Client: A phenylalanine, flanked by glycine and isoleucine, sits on a loop in the site I want to cover. The target is a dinitrogenase iron-molybdenum cofactor biosynthesis domain-containing protein from Alphaproteobacteria.

Target sequence: MSAIALPQADRKRWIAVLVARTRRKAVLSPFFSKSDGLLVIDPCSHAREFRQNPERTTEATRELILASGIGRLVCGFIAKPDRDTLSARGIDIRIGSCARSIDALIRDFENLPSA

Starting minibinder: NLEKKKRKIIRDHIEFFKDIARSIKDPKELRNFLRDLIKELKFFQDKSEEFKKFYKFLKRMLKKVEKKQ

Computed backbone of the complex, before any changes:
């Protein structure tokens, strides 16, 4: 259990991507809930962390995102209450296509449509 | 424009789910996948004609799978 206060303030520019794994391939999860985990990426250093989402519920997904300390998120389908909750915490939420690679989504973040 | 980008994303996600459904060989696994997907899409069906059509398509597919069970 390593959820204890890390120096997370510098992660506001990091990008998180909700991930689904299919046949050992990781893609953007088409659903906000039910994702297999959260990939957290520093776009400058390319450092990466993967955080598992074993419960795969909306609440667990939201808590996972908030615990990561990131300020930017790429997700798929998201319901208004979930979007509003995360946006109120200052997270810039963008909608991505699961047909694009995760690296392409990160490179193109500023051009993705807002959720 | 922004609406065109969102429609393309919707179509990409629909094709992703269709590909998964086509790859599932076990009828019980397919039934469970369709049920879960229908639950998730219920809240989005009124957000676009593409979602509404896909939702109806999934419900028809689920009926076919359940008849064979």
């Amino acid at each position: 259990m390593s959820a204890i206060a890390l120096p997370q303030a510098d992660r506001k520019r990091w990008i998180a991507v909700l991930v689904a794994r299919t046949r050992r391939k990781a893609v953007l999860s088409p659903f906000f809930s039910k994702s297999d985990g959260l990939l957290v990426i520093d776009p400058c250093s390319h450092a990466r962390e993967f955080r598992q989402n074993p419960e795969r519920t909306t609440e667990a997904t939201r808590e996972l995102i908030l615990a990561s300390g990131i300020g930017r998120l790429v997700c798929g389908f998201i319901a208004k209450p979930d979007r509003d909750t995360l946006s109120a915490r200052g997270i810039d939420i963008r909608i991505g296509s699961c047909a694009r690679s995760i690296d392409a989504l990160i490179r193109d973040f500023e051009n993705l449509p807002s959720a | 424009n922004l609406e065109k980008k969102k429609r393309k994303i919707i179509r990409d996600h629909i094709e992703f789910f269709k590909d998964i459904a086509r790859s599932i060989k076990d009828p019980k696994e397919l039934r469970n996948f369709l049920r879960d997907l229908i639950k998730e899409l219920k809240f989005f069906q009124d957000k676009s004609e593409e979602f509404k059509k896909f939702y109806k398509f999934l419900k028809r597919m689920l009926k076919k799978v359940e008849k064979k069970q």

Consultant: That is the target's Phe77. Every structure and binding effect I describe is computed, not measured. We compare each variant with the parent, meaning the best design so far.

Client: What does F17K do in the binder's first helix?

Consultant: It is predicted to bind worse. Lysine still touches target Pro30 and Phe31, but a charged side chain probably suits that nonpolar patch less than phenylalanine does.

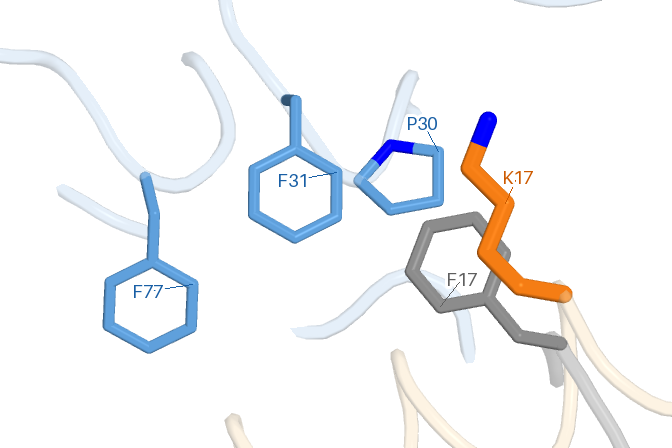
F17K beside target Pro30, Phe31 and Phe77, with the old side chain gray, the new one orange and target residues blue. Throughout, dashed lines are the polar contacts of just the one model drawn; the text goes by what most predictions agree on, which may be fewer bonds.

Client: And K25E, in a loop, with L37S in the second helix?

Consultant: The pair ranks lower, with no reliable pose. In the parent, Leu37 rests against target Phe31 and Lys25 has no lasting target contact. Neither replacement can be singled out.

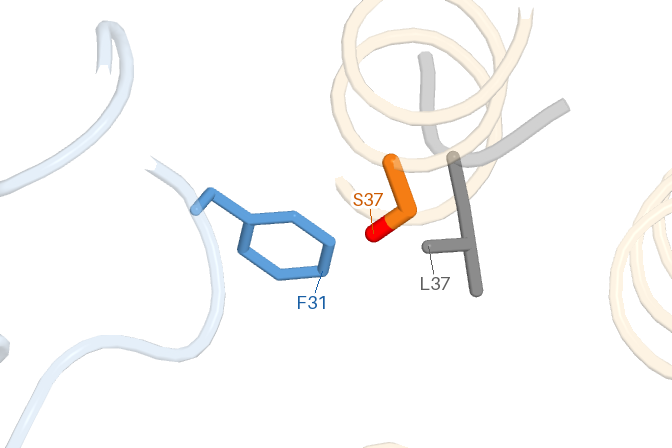
L37S near target Phe31.

Client: F17A with I20L?

Consultant: This scores below the parent, again with an uncertain pose. Alanine removes the ring that covers target Pro30 and Phe31, a plausible cost, while the original Ile20 only grazes target Thr22.

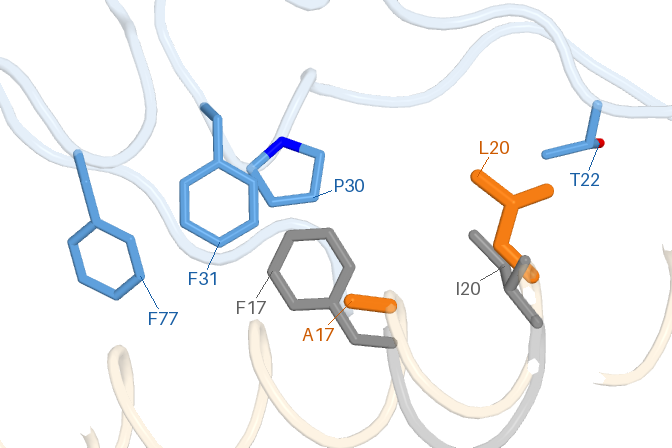
F17A and I20L with target Thr22, Pro30, Phe31 and Phe77.

Client: How about K5M and E40W?

Consultant: The modelled interface deteriorates. Methionine loses Lys5's hydrogen bond to the backbone of target Asn111. Tryptophan, in the second helix, trades Glu40's hydrogen bond to target Ser33 for contact with Phe31 and Phe77. Those polar links may be worth more than added bulk.

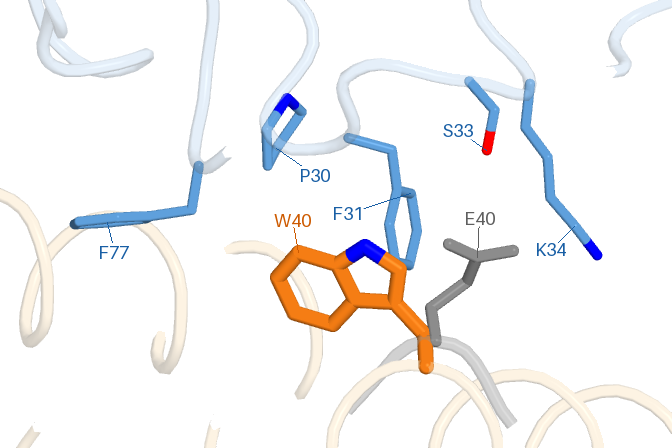
E40W among target Pro30, Phe31, Ser33, Lys34 and Phe77.

Client: F17I together with L37S?

Consultant: That ranks higher and becomes the parent. Isoleucine keeps target Pro30 and Phe31 and also reaches Phe77, while Ser37 still touches Phe31. A branched hydrocarbon may fit better between those rings, though the credit belongs to the pair.

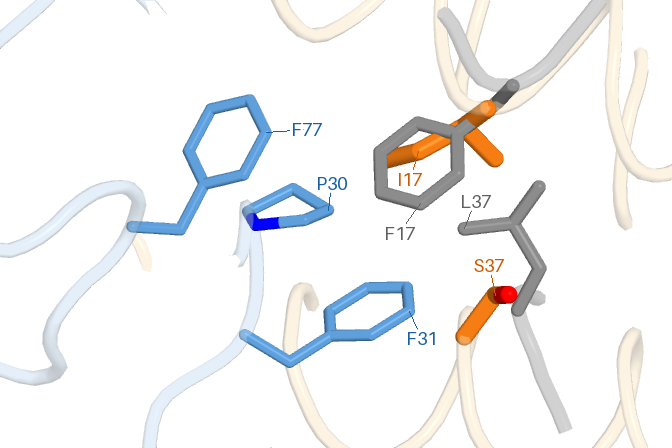
F17I and L37S with target Pro30, Phe31 and Phe77.

Client: What about L2F, near the N-terminus, with F44E in a loop?

Consultant: They rank about level with the parent, which stays. The binder's Phe2 still meets target Pro113, and Glu44 still meets target Phe77, so both contacts survive quite different side chains.

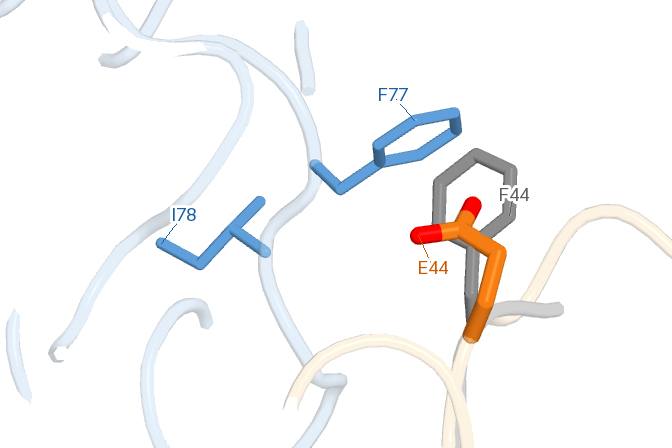
F44E beside target Phe77 and Ile78.

Client: L2K and E40D?

Consultant: Predicted binding is far worse. Lysine hardly reaches target Pro113. Aspartate retains a hydrogen bond to target Ser33 but loses Glu40's bonds to the backbone of Phe32 and Ser33. The charge is unchanged, so the shorter reach may be part of the problem.

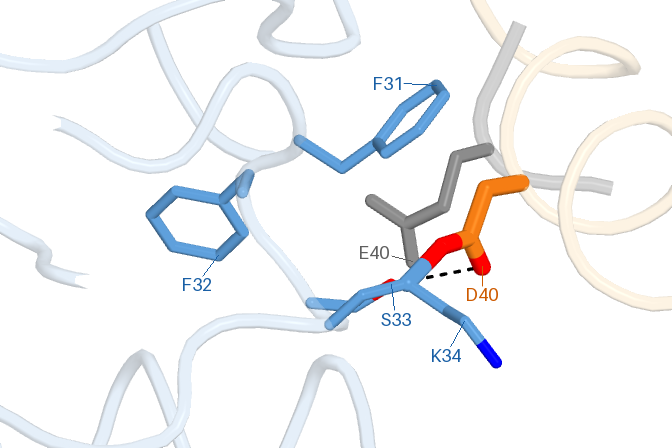
E40D beside target Phe31, Phe32, Ser33 and Lys34.

Client: K6E with L41M?

Consultant: This scores far below the parent. Lys6 lies against target Pro113 and hydrogen-bonds to the backbone of Ser114, whereas glutamate makes no stable contact. Position 41 touches target Phe77 either way, so I suspect the charge reversal.

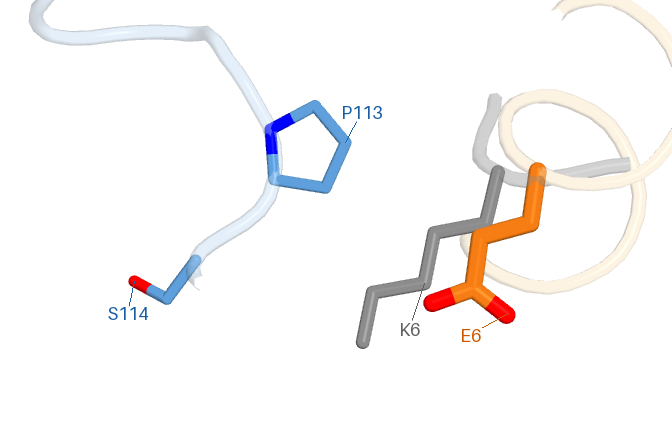
K6E near target Pro113 and Ser114.

Client: H13N, in the first helix, and I24M?

Consultant: The modelled interface improves, and both are carried forward. Asparagine gives up histidine's contacts with target Leu28, Pro30 and Gly76, but keeps the hydrogen bond to the Gly96 backbone and adds another to the Cys98 backbone. Its amide can both donate and accept, which suits exposed backbone. Loop position 24 stays clear of the target, making Asn13 the likelier contributor.

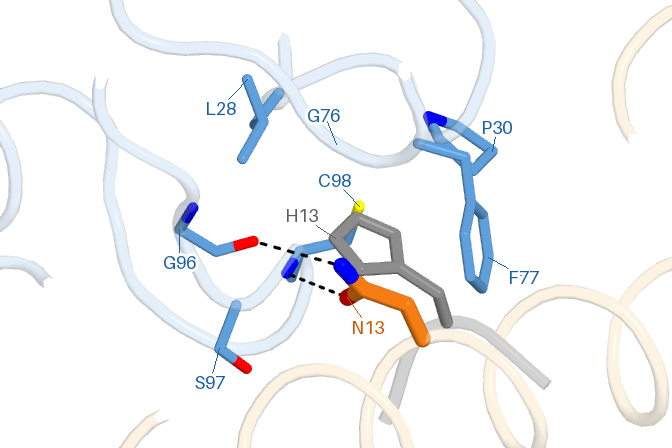
H13N with target Leu28, Pro30, Gly76, Phe77, Gly96, Ser97 and Cys98.

Client: D12N with I17M?

Consultant: They rank lower. The binder's Asp12 hydrogen-bonds to target Ser97, which asparagine only brushes. Methionine retains isoleucine's partners, so the lost bond is the more visible explanation, although extra flexibility could matter too.

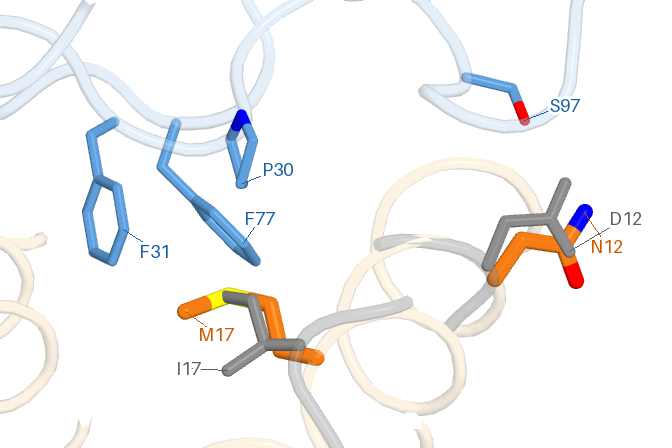
I17M and D12N with target Pro30, Phe31, Phe77 and Ser97.

Client: I10L and F44W?

Consultant: The variant is predicted to bind worse. Both positions still touch target Phe77, and tryptophan adds contact with Ile78 and a hydrogen bond to its backbone. However, binder Asp12 lets go of target Ser97, which may offset those gains.

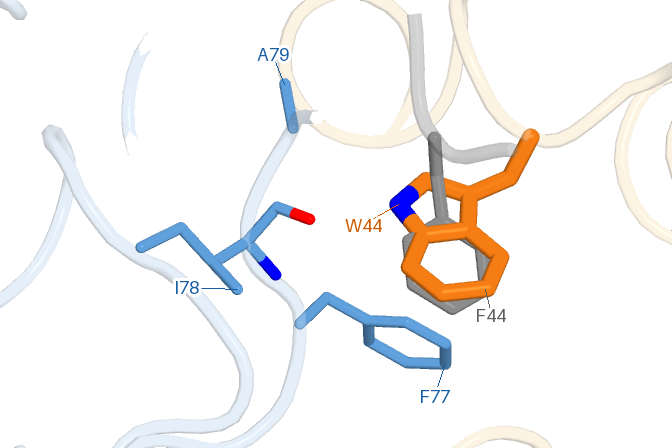
F44W beside target Phe77, Ile78 and Ala79.

Client: What happens with E40R alone?

Consultant: It scores below the parent. Arginine still hydrogen-bonds to target Ser33 but loses the backbone bonds at Phe32 and Ser33. I infer that this loop prefers a carboxylate, which can accept bonds from backbone amides and complements the neighbouring Lys34.

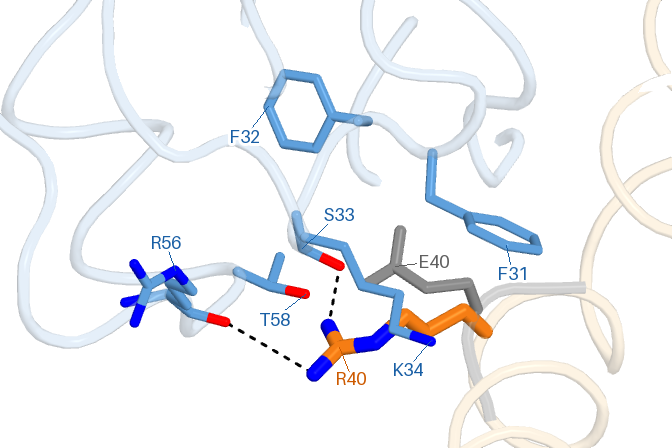
E40R with target Phe31, Phe32, Ser33, Lys34, Arg56 and Thr58.

Client: And K6R alone?

Consultant: Predicted binding improves, giving a new parent. Arginine keeps target Pro113 and the Ser114 backbone bond, though it drops Ile95 and Ala115. Elsewhere, binder Lys5 gains target Pro113, binder Phe44 gains target Ile95, and binder Phe43 forms a backbone-to-backbone hydrogen bond with target Lys80. The benefit may come from how the whole binder settles.

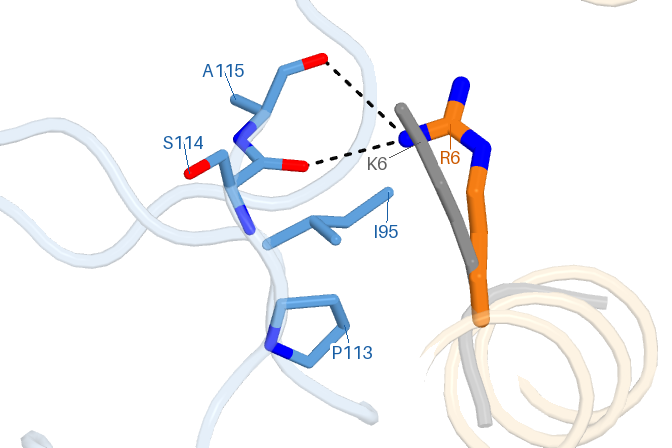
K6R with target Ile95, Pro113, Ser114 and Ala115.

Client: I10R with D36E?

Consultant: The modelled interface deteriorates. Glu36, in the second helix, gains a salt bridge to target Lys34, but arginine scarcely touches target Phe77, where Ile10 rests in the parent. The binder's contacts with target Lys80 also disappear.

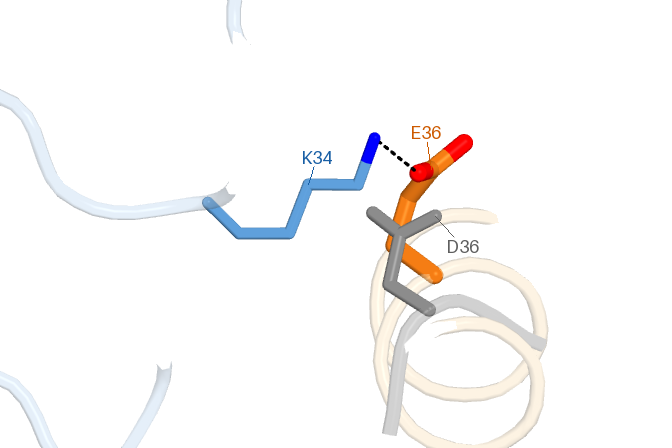
D36E beside target Lys34.

Client: And D36E paired with S23E?

Consultant: The ranking is essentially unchanged, so the parent stays. Binder Glu23 forms a salt bridge with target Arg23, where serine had no regular partner, and Glu36 forms another with target Lys34. Competition from water may explain why they add so little.

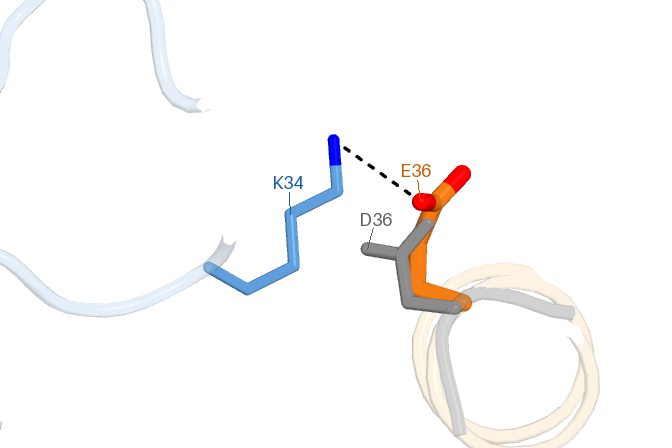
D36E near target Lys34.

Client: N13S and F44L?

Consultant: Together they rank far lower. Serine keeps the bond to the backbone of target Cys98 but loses Gly96, perhaps being too short to span them. Leucine stays on target Phe77 while exchanging Ile95 for Ile78 and Ala79, and binder Phe43 loses its bond to target Lys80. Either replacement could contribute.

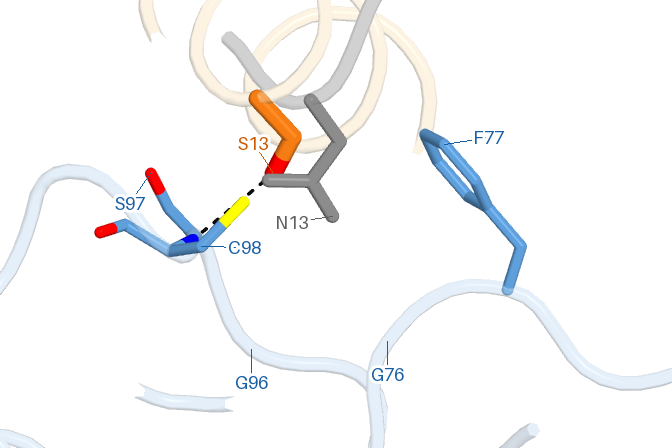
N13S with target Gly76, Phe77, Gly96, Ser97 and Cys98.

Client: D36S with F44M?

Consultant: Binding is predicted to weaken. Serine hydrogen-bonds to target Lys34, but binder Glu40 loses its hold on that residue. Methionine keeps target Phe77 and swaps Ile95 for Ile78. The new contacts apparently fail to repay the old.

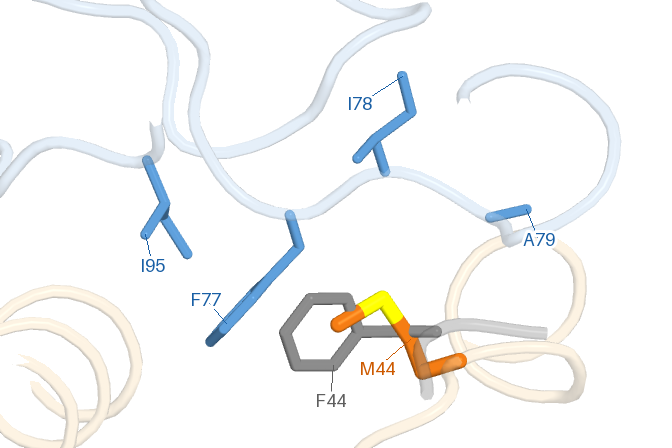
F44M with target Phe77, Ile78, Ala79 and Ile95.

Client: What does I10R do by itself?

Consultant: It ranks lower. Arginine touches target Phe77 here, yet binder Phe43 loses target Lys80 and binder Phe44 loses target Ile95, as they do when D36E is included. Putting a long, charged side chain in place of isoleucine seems to disturb the neighbouring fit.

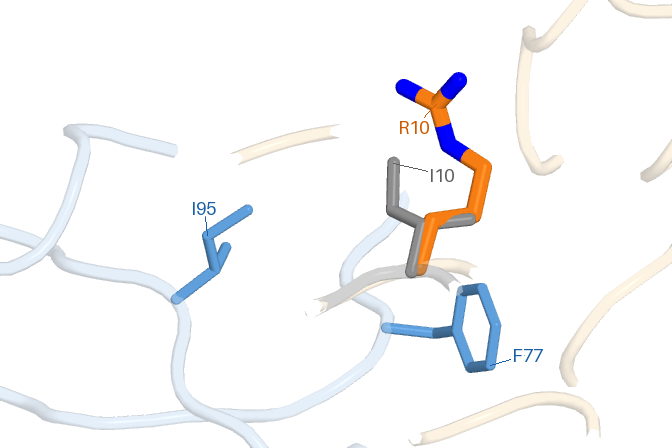
I10R near target Phe77 and Ile95.

Client: I14Y with E40S?

Consultant: That scores far below the parent. Tyrosine, in the first helix, makes fuller contact with target Phe77 than isoleucine does. Serine, however, touches only target Phe31 and forfeits Glu40's hydrogen bonds to Phe32, Ser33 and Lys34. That loss is the likelier cause, given the other replacements at 40.

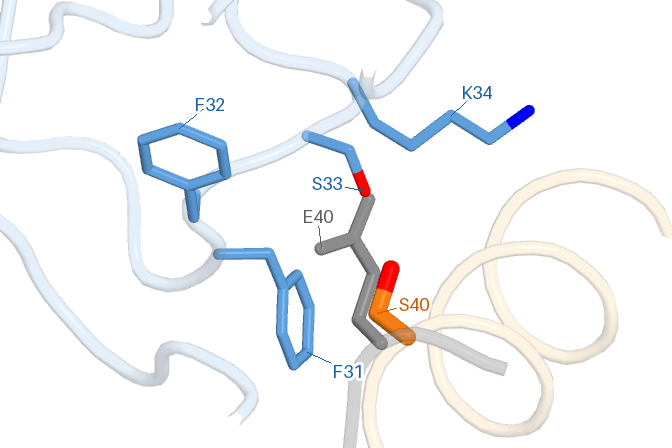
E40S beside target Phe31, Phe32, Ser33 and Lys34.

Client: Which design comes out best overall?

Consultant: The one carrying K6R, H13N, F17I, I24M and L37S. It ranks far above the start, and its interface is predicted with confidence.

Final sequence: NLEKKRRKIIRDNIEFIKDIARSMKDPKELRNFLRDSIKELKFFQDKSEEFKKFYKFLKRMLKKVEKKQ

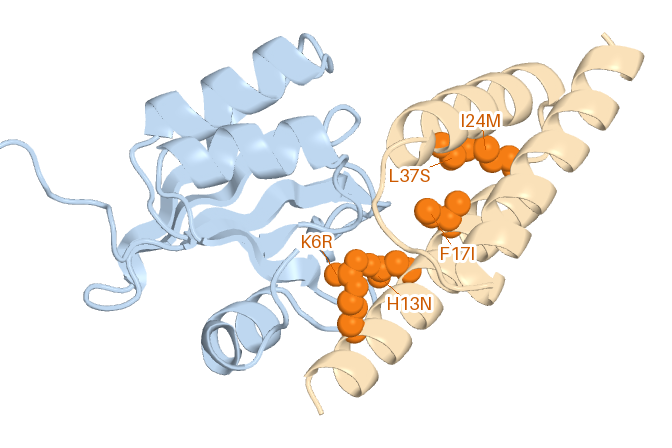
The final complex, with the target pale blue, the binder pale orange and side chains that differ from the start as orange spheres.

Client: So what does this target want from a binder?

Consultant: The predictions favor nonpolar cover for target Pro30, Phe31 and Phe77, with well-placed hydrogen bonds around it. Binder Ile17 spans that patch, supported by Ile10, Phe16, Phe33, Leu41, Phe44 and Phe51, while Ile9 lies along the target strand at Ile95 and Gly96.

For the polar links, they favor glutamate at binder position 40, facing the target loop from Phe32 to Lys34, and arginine at 6, beside target Pro113 and Ser114. Asparagine at 13 bridges the backbone of target Gly96 and Cys98, and aspartate at 12 holds target Ser97, although the evidence for these two comes from paired replacements.

They argue against lysine at 17, arginine at 10 or 40 and, less directly, an acid at 6 or shorter side chains at 13 and 40. Added salt bridges at 23 and 36 bring no clear predicted gain, and neither does extra aromatic contact when existing hydrogen bonds are lost along the way.